Target, a Tim44-like domain-containing protein from Alphaproteobacteria: MNDKSFSEESFLKGAKKAFKIIVSSYKENNINEARNLLSPKVFDAFQGETSLGGNNLKSFQITELKASVIKIEVIKKIAKIKVLFESSQRSLFEKKTETLNVKDIWTFEKIIESNNPNWVLAEVTTE

Starting binder, a nanobody: QVQLQESGGGSVQAGGSLTLSCAASGYTFKGYAMGWFRQAPGKENEGVAAISGFLGSQTYADSVKGRFTISRDNAKDTVYLRMNSLKPEDTAIYYCASGARLYLGSDYYDYWGQGTQVTVSS

Predicted structure:
Amino acid sequence: MNDKSFSEESFLKGAKKAFKIIVSSYKENNINEARNLLSPKVFDAFQGETSLGGNNLKSFQITELKASVIKIEVIKKIAKIKVLFESSQRSLFEKKTETLNVKDIWTFEKIIESNNPNWVLAEVTTE
Amino acid sequence: QVQLQESGGGSVQAGGSLTLSCAASGYTFKGYAMGWFRQAPGKENEGVAAISGFLGSQTYADSVKGRFTISRDNAKDTVYLRMNSLKPEDTAIYYCASGARLYLGSDYYDYWGQGTQVTVSS
Repeated sequence: MNDKSFSEESFLKGAKKAFKIIVSSYKENNINEARNLLSPKVFDAFQGETSLGGNNLKSFQITELKASVIKIEVIKKIAKIKVLFESSQRSLFEKKTETLNVKDIWTFEKIIESNNPNWVLAEVTTE
Repeated sequence: QVQLQESGGGSVQAGGSLTLSCAASGYTFKGYAMGWFRQAPGKENEGVAAISGFLGSQTYADSVKGRFTISRDNAKDTVYLRMNSLKPEDTAIYYCASGARLYLGSDYYDYWGQGTQVTVSS
């Protein structure tokens, strides 16, 4: 089943915005700011965790961000898109600045033909 | 008592592949970053790849990008390093390590395994 309005370019713009909001909200221990971008399962998991780096973190910035589609599936009116994010992340701690190139693989889901069909983060890959 | 045990090392010809495993015990694995480090004779220990605990975020040394893949299975408390397109310069003792945050510097890792030898012949 095809979503006739779907554009990979437009989806990836939204996915990049979601990535910035979710990662920053997690790093700042304020995941409620990202609630509408998360599935209930992922939100509950985030809400139960404190970022291990957050206690000493003074500021956090994503300085470079690229996103590409790895895989698209549609199963029973649920669209799933697996996205590769490649970012440069700068963290300022009290006495130290760290810059790191980071790869994240996330799966977004949407219910096709929903009245308000927002994409949400449904899985993060640890494999 | 935290324990990390590597396995999967061995000898392989250049261009070949190996997968290293690191089994963790004695702590809450899913909350910790895991890293792979290597040390070749006469060289300093260098970070190869690391993966964060909750988000599963990955980072790689430039020398292995595109060839090596780190992953973790939190149900088995195990981290993996899949090494493809191996080169003689990848020959080293490979160490698994556990620490608080994602980074390739060895100073950020508190717990270390015993190491496993990887030898890549031309």

Numbering is sequential along each chain. The binder's CDR2 meets target helix residues Y26, A45 and F46 and runs along the target strand at L100 to D104. CDR3 lies near target F93, K96 and E98, and the framework touches target T126 and E127.

All structures and binding effects here come from computer prediction, not experiment. Each mutant alters the working design, the best binder so far.

## Mutant 1

Problem: Binder Y32 grazes target L52, while R101 contacts target F93 and salt-bridges E98. Might Y32->R + R101->K be expected to bind more poorly?

Solution: Yes, far poorer binding is expected. No reliable pose emerges, and neither change can be blamed individually.

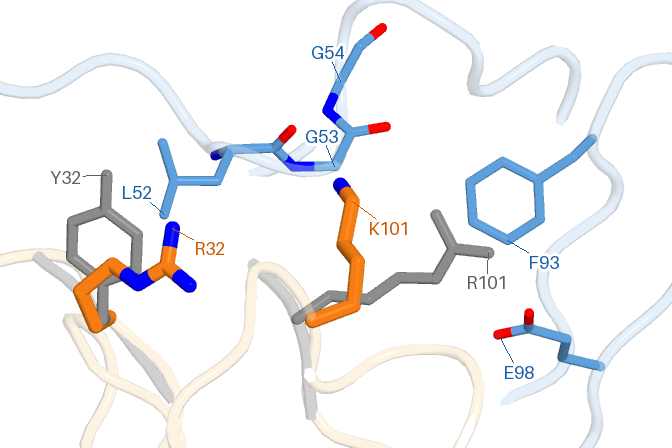
Y32->R + R101->K overlaid on the earlier pose near target L52, F93 and E98, with old side chains gray, new ones orange and target residues blue. Dashes in these pictures mark polar contacts in a single prediction; some don't hold up in repeat predictions, and the text doesn't count them.

## Mutant 2

Problem: Binder T59 rests on target L100 and hydrogen-bonds to the target's N101 backbone. After T59->R, does predicted binding go down?

Solution: Yes, sharply, and the binder cannot be placed with confidence. Arginine is probably too long to fit beside this strand.

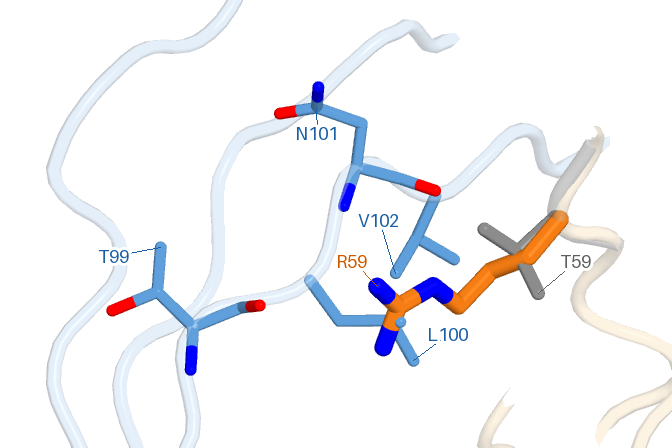
T59->R overlaid on the earlier pose near target L100 and N101.

## Mutant 3

Problem: Binder G53, in CDR2, makes no lasting target contact. Is G53->L predicted to be a poorer binder than the working design?

Solution: Yes, a far poorer one, with no dependable pose. The loop may need glycine's small size or backbone freedom.

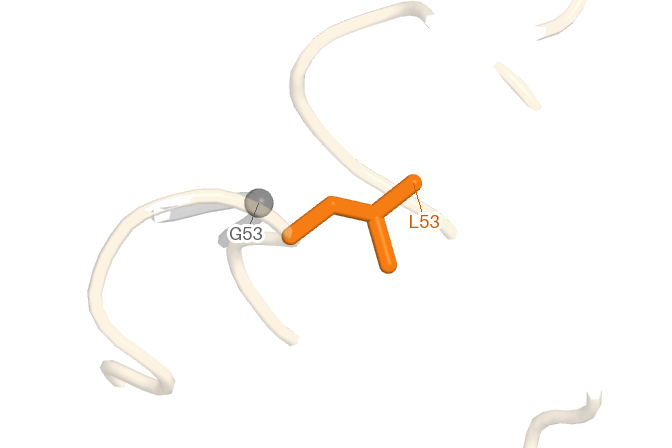
G53->L overlaid on the earlier pose.

## Mutant 4

Problem: Binder F54 nestles against target Y26, A45, F46 and E49, and binder Y103 against target E98 and L100. Might F54->Y + Y103->D bind more poorly?

Solution: Yes, much poorer binding is expected. Y54 keeps only target E49, D103 sits near the similarly charged target E98, and binder Y108 loses both hydrogen bonds. A hydroxyl in a greasy patch and charge repulsion could each contribute.

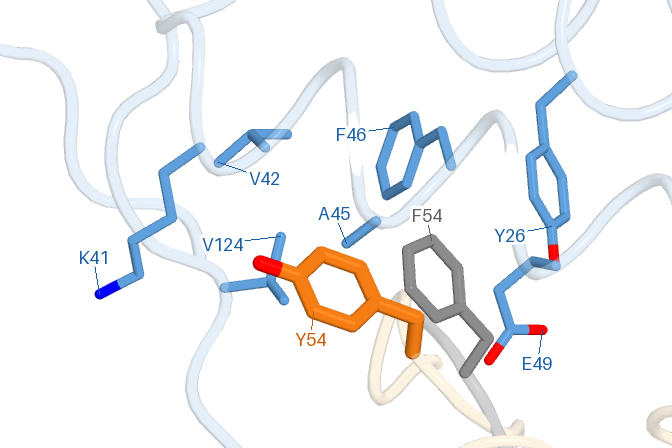
F54->Y near target Y26, A45, F46 and E49.

## Mutant 5

Problem: Binder G31, in CDR1, brushes target L52. Does predicted binding fall after G31->D?

Solution: No, it rises, and this becomes the working design. D31 lies near target E49, another negative charge, so the contacts do not explain the gain.

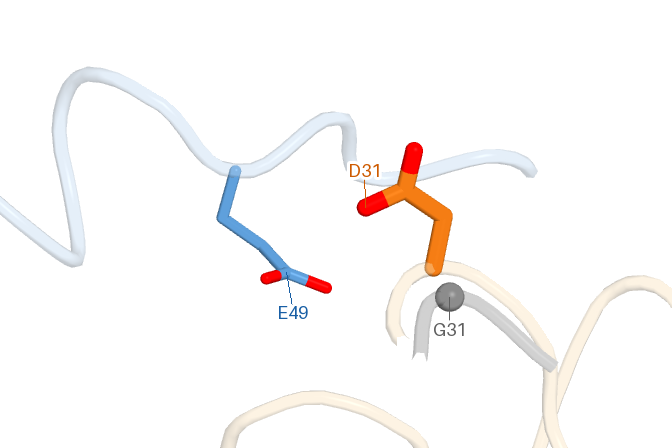
G31->D near target E49.

## Mutant 6

Problem: Binder G56 skims target K103, T125 and T126, while binder A100 leans on target L52. Is G56->L + A100->K a poorer binder in the model?

Solution: No, a better one, and both changes are kept. L56 lies against target V124, T125 and T126, while K100 only grazes target L52 and G53. Target T126 gains contacts with binder Q58 and S71 but loses its backbone bond to binder R72. Leucine plausibly fills empty space, though its effect is not isolated.

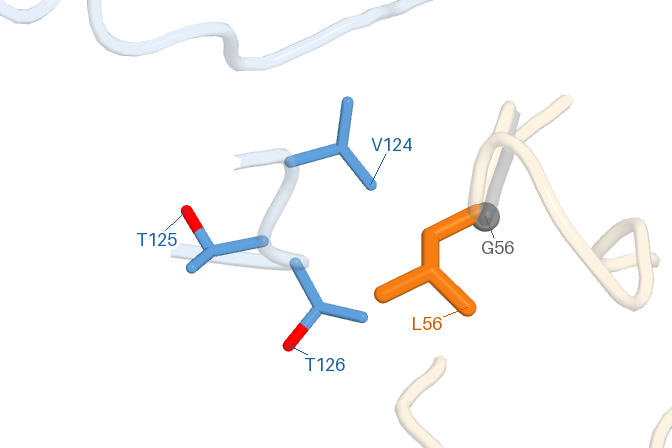
G56->L near target V124, T125 and T126.

## Mutant 7

Problem: Binder R101 contacts target F93 and E98, and Y108 hydrogen-bonds to target K96 and E98. Might R101->N + Y108->W be expected to bind less well?

Solution: No, binding should be similar, and neither change is kept. The salt bridge disappears, but W108 covers target F93 and hydrogen-bonds to E98, perhaps compensating.

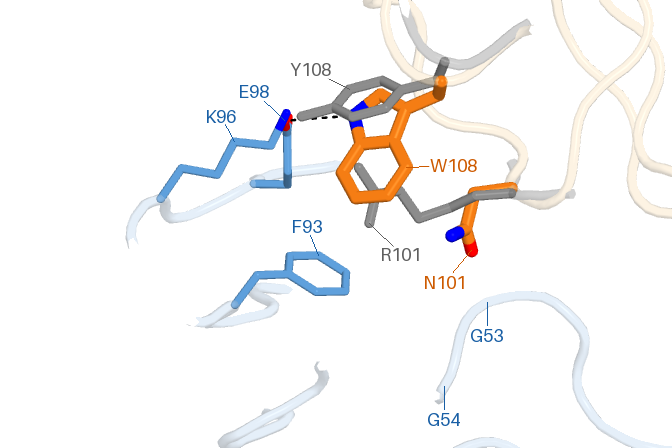
R101->N + Y108->W near target F93, K96 and E98.

## Mutant 8

Problem: Binder G105, in CDR3, has no stable target contact. After G105->D, does predicted binding drop?

Solution: No, it stays level, and the working design stands. Aspartate finds no steady partner either, which probably explains why.

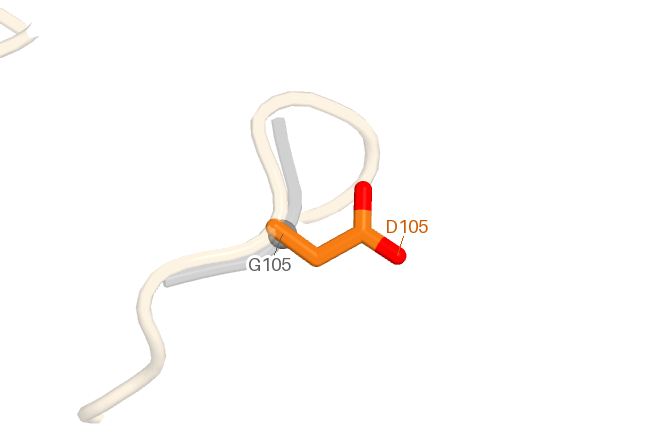
G105->D in close-up.

## Mutant 9

Problem: Binder L55 touches target Y26 and F46, Y103 touches target E98 and L100, and G105 remains unpartnered. Is L55->P + Y103->T + G105->D predicted to be a poorer binder?

Solution: No, a better one, and all three changes carry forward. P55 sits against target F46 and V124, T103 hydrogen-bonds to target E98, and D105 salt-bridges target K96. Binder F54 also reaches target V124, though binder Y108 loses its hydrogen bonds. Since G105->D alone is neutral, the gain probably needs at least one of the other changes.

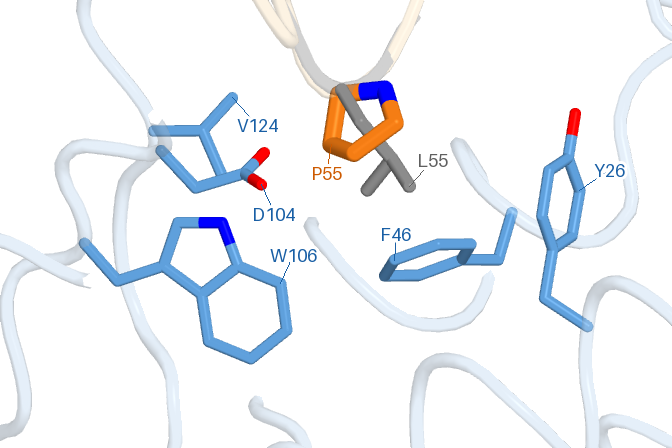
L55->P near target Y26, F46 and V124.

## Mutant 10

Problem: Binder D105 pairs with target K96. Might D105->F be expected to bind more poorly?

Solution: No, binding should be similar, so D105 stays. F105 rests on target K96 and E98, while binder R101 loses its salt bridge. Added packing may offset the lost charge pairs.

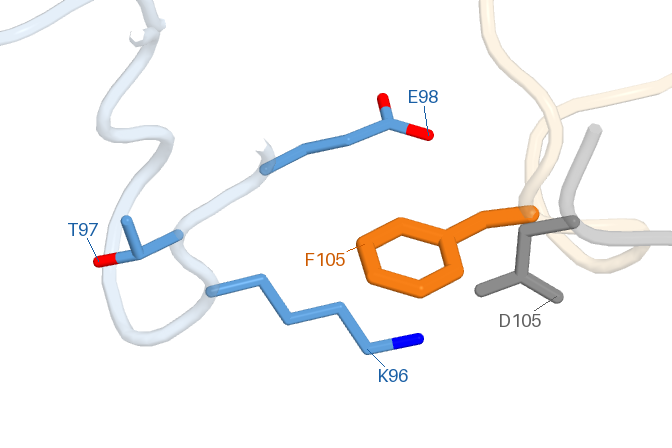
D105->F near target K96 and E98.

## Mutant 11

Problem: Binder F54 contacts target A45, F46 and V124, binder G99 has no steady partner, and binder L102 covers target L100 and V102. Does predicted binding decline after F54->R + G99->F + L102->F?

Solution: Yes, it declines. R54 contacts target Y26 and the A45 backbone but gives up F46 and V124. F99 finds no partner, and F102 keeps leucine's contacts. Lost hydrophobic packing at 54 is a plausible cause, though not separately tested.

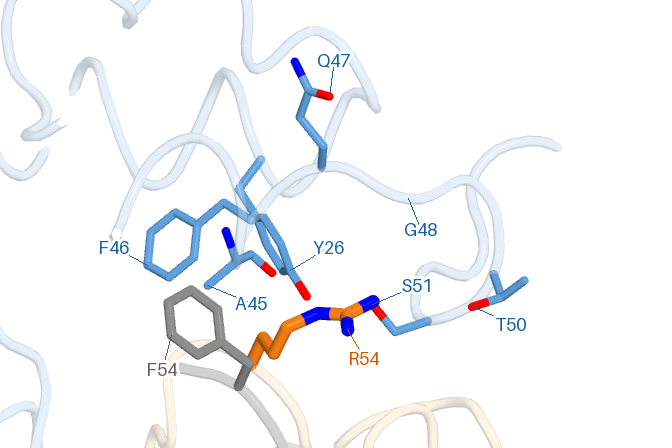
F54->R near target Y26, A45 and F46.

## Mutant 12

Problem: Binder S57 hydrogen-bonds to target D104. Is S57->R modelled as a poorer binder than the working design?

Solution: Yes, a poorer one. R57 reaches target Q89 and V102, but loses the D104 bond and approaches the target's positive K27. Those costs seem to outweigh the new contacts.

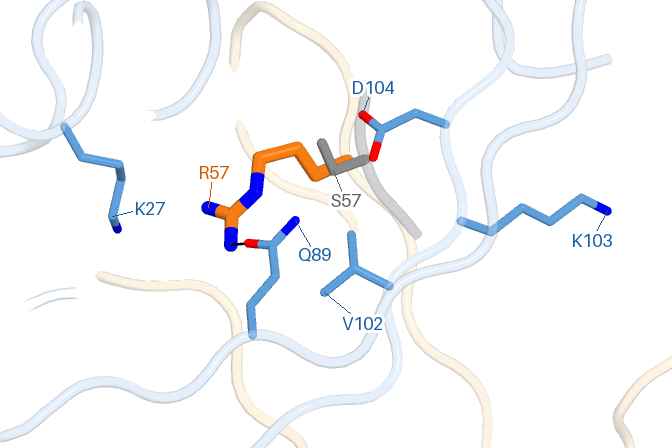
S57->R near target K27, Q89, V102 and D104.

## Mutant 13

Problem: Binder D31 now hydrogen-bonds through its backbone to target S51. Might D31->L bind more weakly?

Solution: No, similar binding is expected, and D31 stays. L31 settles against target L52, suggesting that negative charge is not essential here.

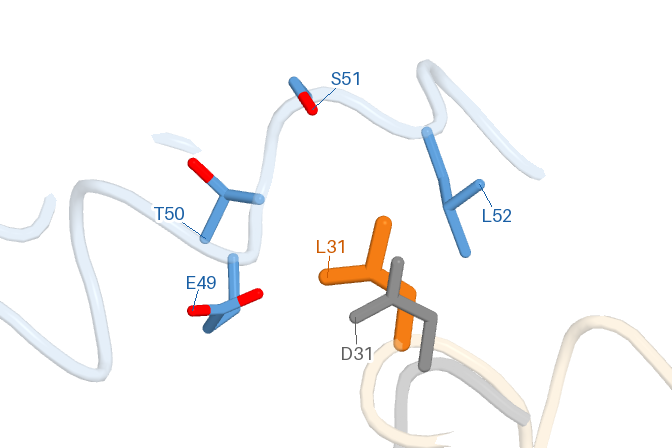
D31->L near target S51 and L52.

## Mutant 14

Problem: Binder F54 lies on target A45, F46 and V124, and T59 bonds to the target's N101 backbone. After F54->W + T59->S, does predicted binding go down?

Solution: No, it holds level, and neither change is adopted. W54 adds target Y26 and E49, while binder P55 loses target V124. S59 keeps the hydrogen bond and touches target L100. Both changes apparently preserve the useful chemistry.

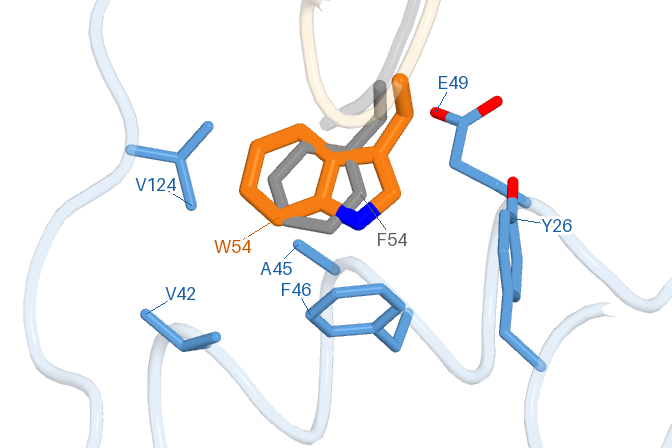
F54->W near target Y26, A45, F46 and V124.

## Mutant 15

Problem: Binder L56 covers target V124 to T126, S57 bonds to target D104, and L102 covers target L100 and V102. Is L56->F + S57->D + L102->R predicted to be a poorer binder?

Solution: Yes, far poorer, with no trustworthy pose. Crowding at 56, an acid facing target D104, or a charge on hydrophobic surface could each be responsible.

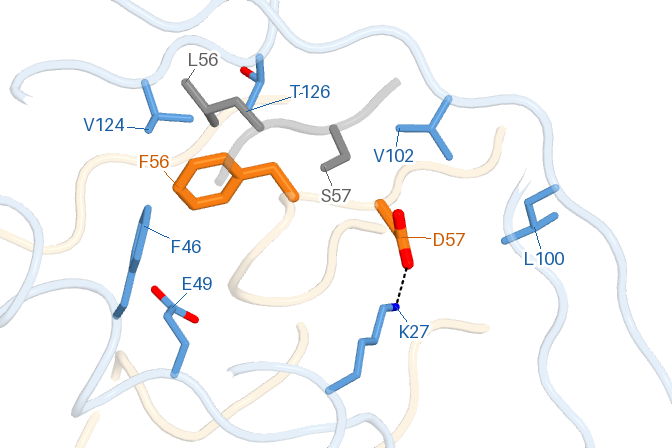
L56->F + S57->D overlaid on the earlier pose near target K27, V102, V124 and T126.

## Mutant 16

Problem: Binder Y32 now has no persistent target contact. Might Y32->L be expected to bind more poorly?

Solution: No, binding should be much the same, and Y32 stays. Leucine also lacks a partner, so the ring seems dispensable.

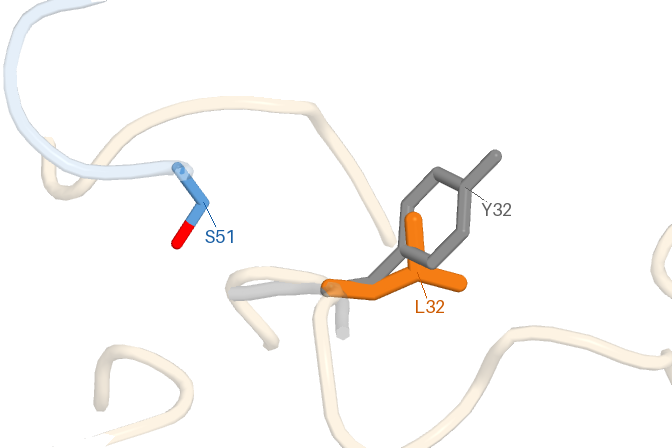
Y32->L near target S51.

## Mutant 17

Problem: Binder Y32 is unpartnered, S52 brushes target L52, and L56 spans target V124 to T126. Does predicted binding fall after Y32->P + S52->E + L56->Q?

Solution: Yes, it falls. P32 and E52 contact target L52, and E52 salt-bridges target K27, but Q56 holds only target T126. Losing leucine's packing may outweigh the additions, although any of the three could contribute.

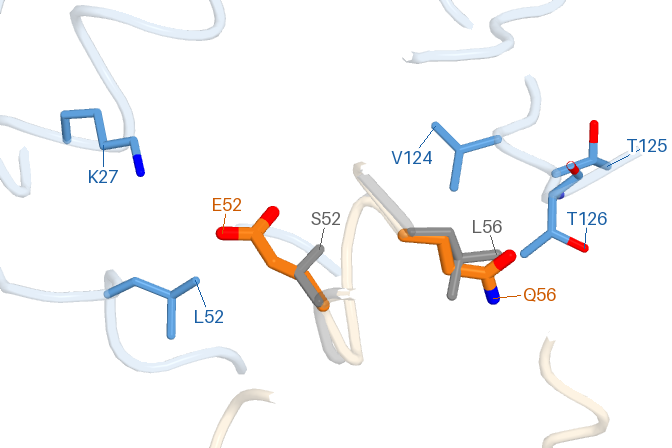
S52->E + L56->Q near target K27, L52, V124 and T126.

## What the target wants

The best design is mutant 9, carrying G31->D + L55->P + G56->L + A100->K + Y103->T + G105->D. It is predicted to bind far better than the start, with a confidently modelled interface.

Final sequence: QVQLQESGGGSVQAGGSLTLSCAASGYTFKDYAMGWFRQAPGKENEGVAAISGFPLSQTYADSVKGRFTISRDNAKDTVYLRMNSLKPEDTAIYYCASGKRLTLDSDYYDYWGQGTQVTVSS

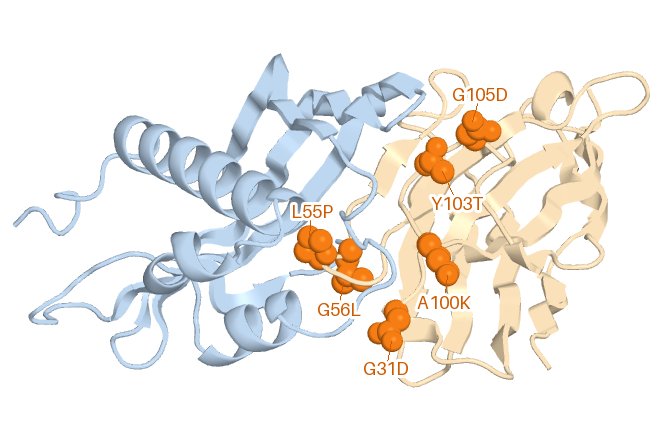
The final complex, target pale blue and binder pale orange, with side chains that differ from the start as orange spheres.

The predictions favor a hydrophobic CDR2 tip: phenylalanine or tryptophan at 54, proline at 55 and leucine at 56, covering target A45, F46 and V124 to T126. They also favor small hydroxyl side chains at binder 57 and 59, flanking Q58's backbone bond to target K103.

In CDR3, the favored design places leucine at 102 on target L100 and V102, and a hydrogen-bonding threonine at 103 beside target E98. Binder positions 31 and 105 accept either aspartate or a hydrophobic replacement.

The predictions argue against bulk at binder 53 and arginine at 57 or 59. Less certainly, since these come only in combinations, they disfavor tyrosine or arginine at 54, phenylalanine or glutamine at 56, arginine at 102, and acids facing target E98 or D104.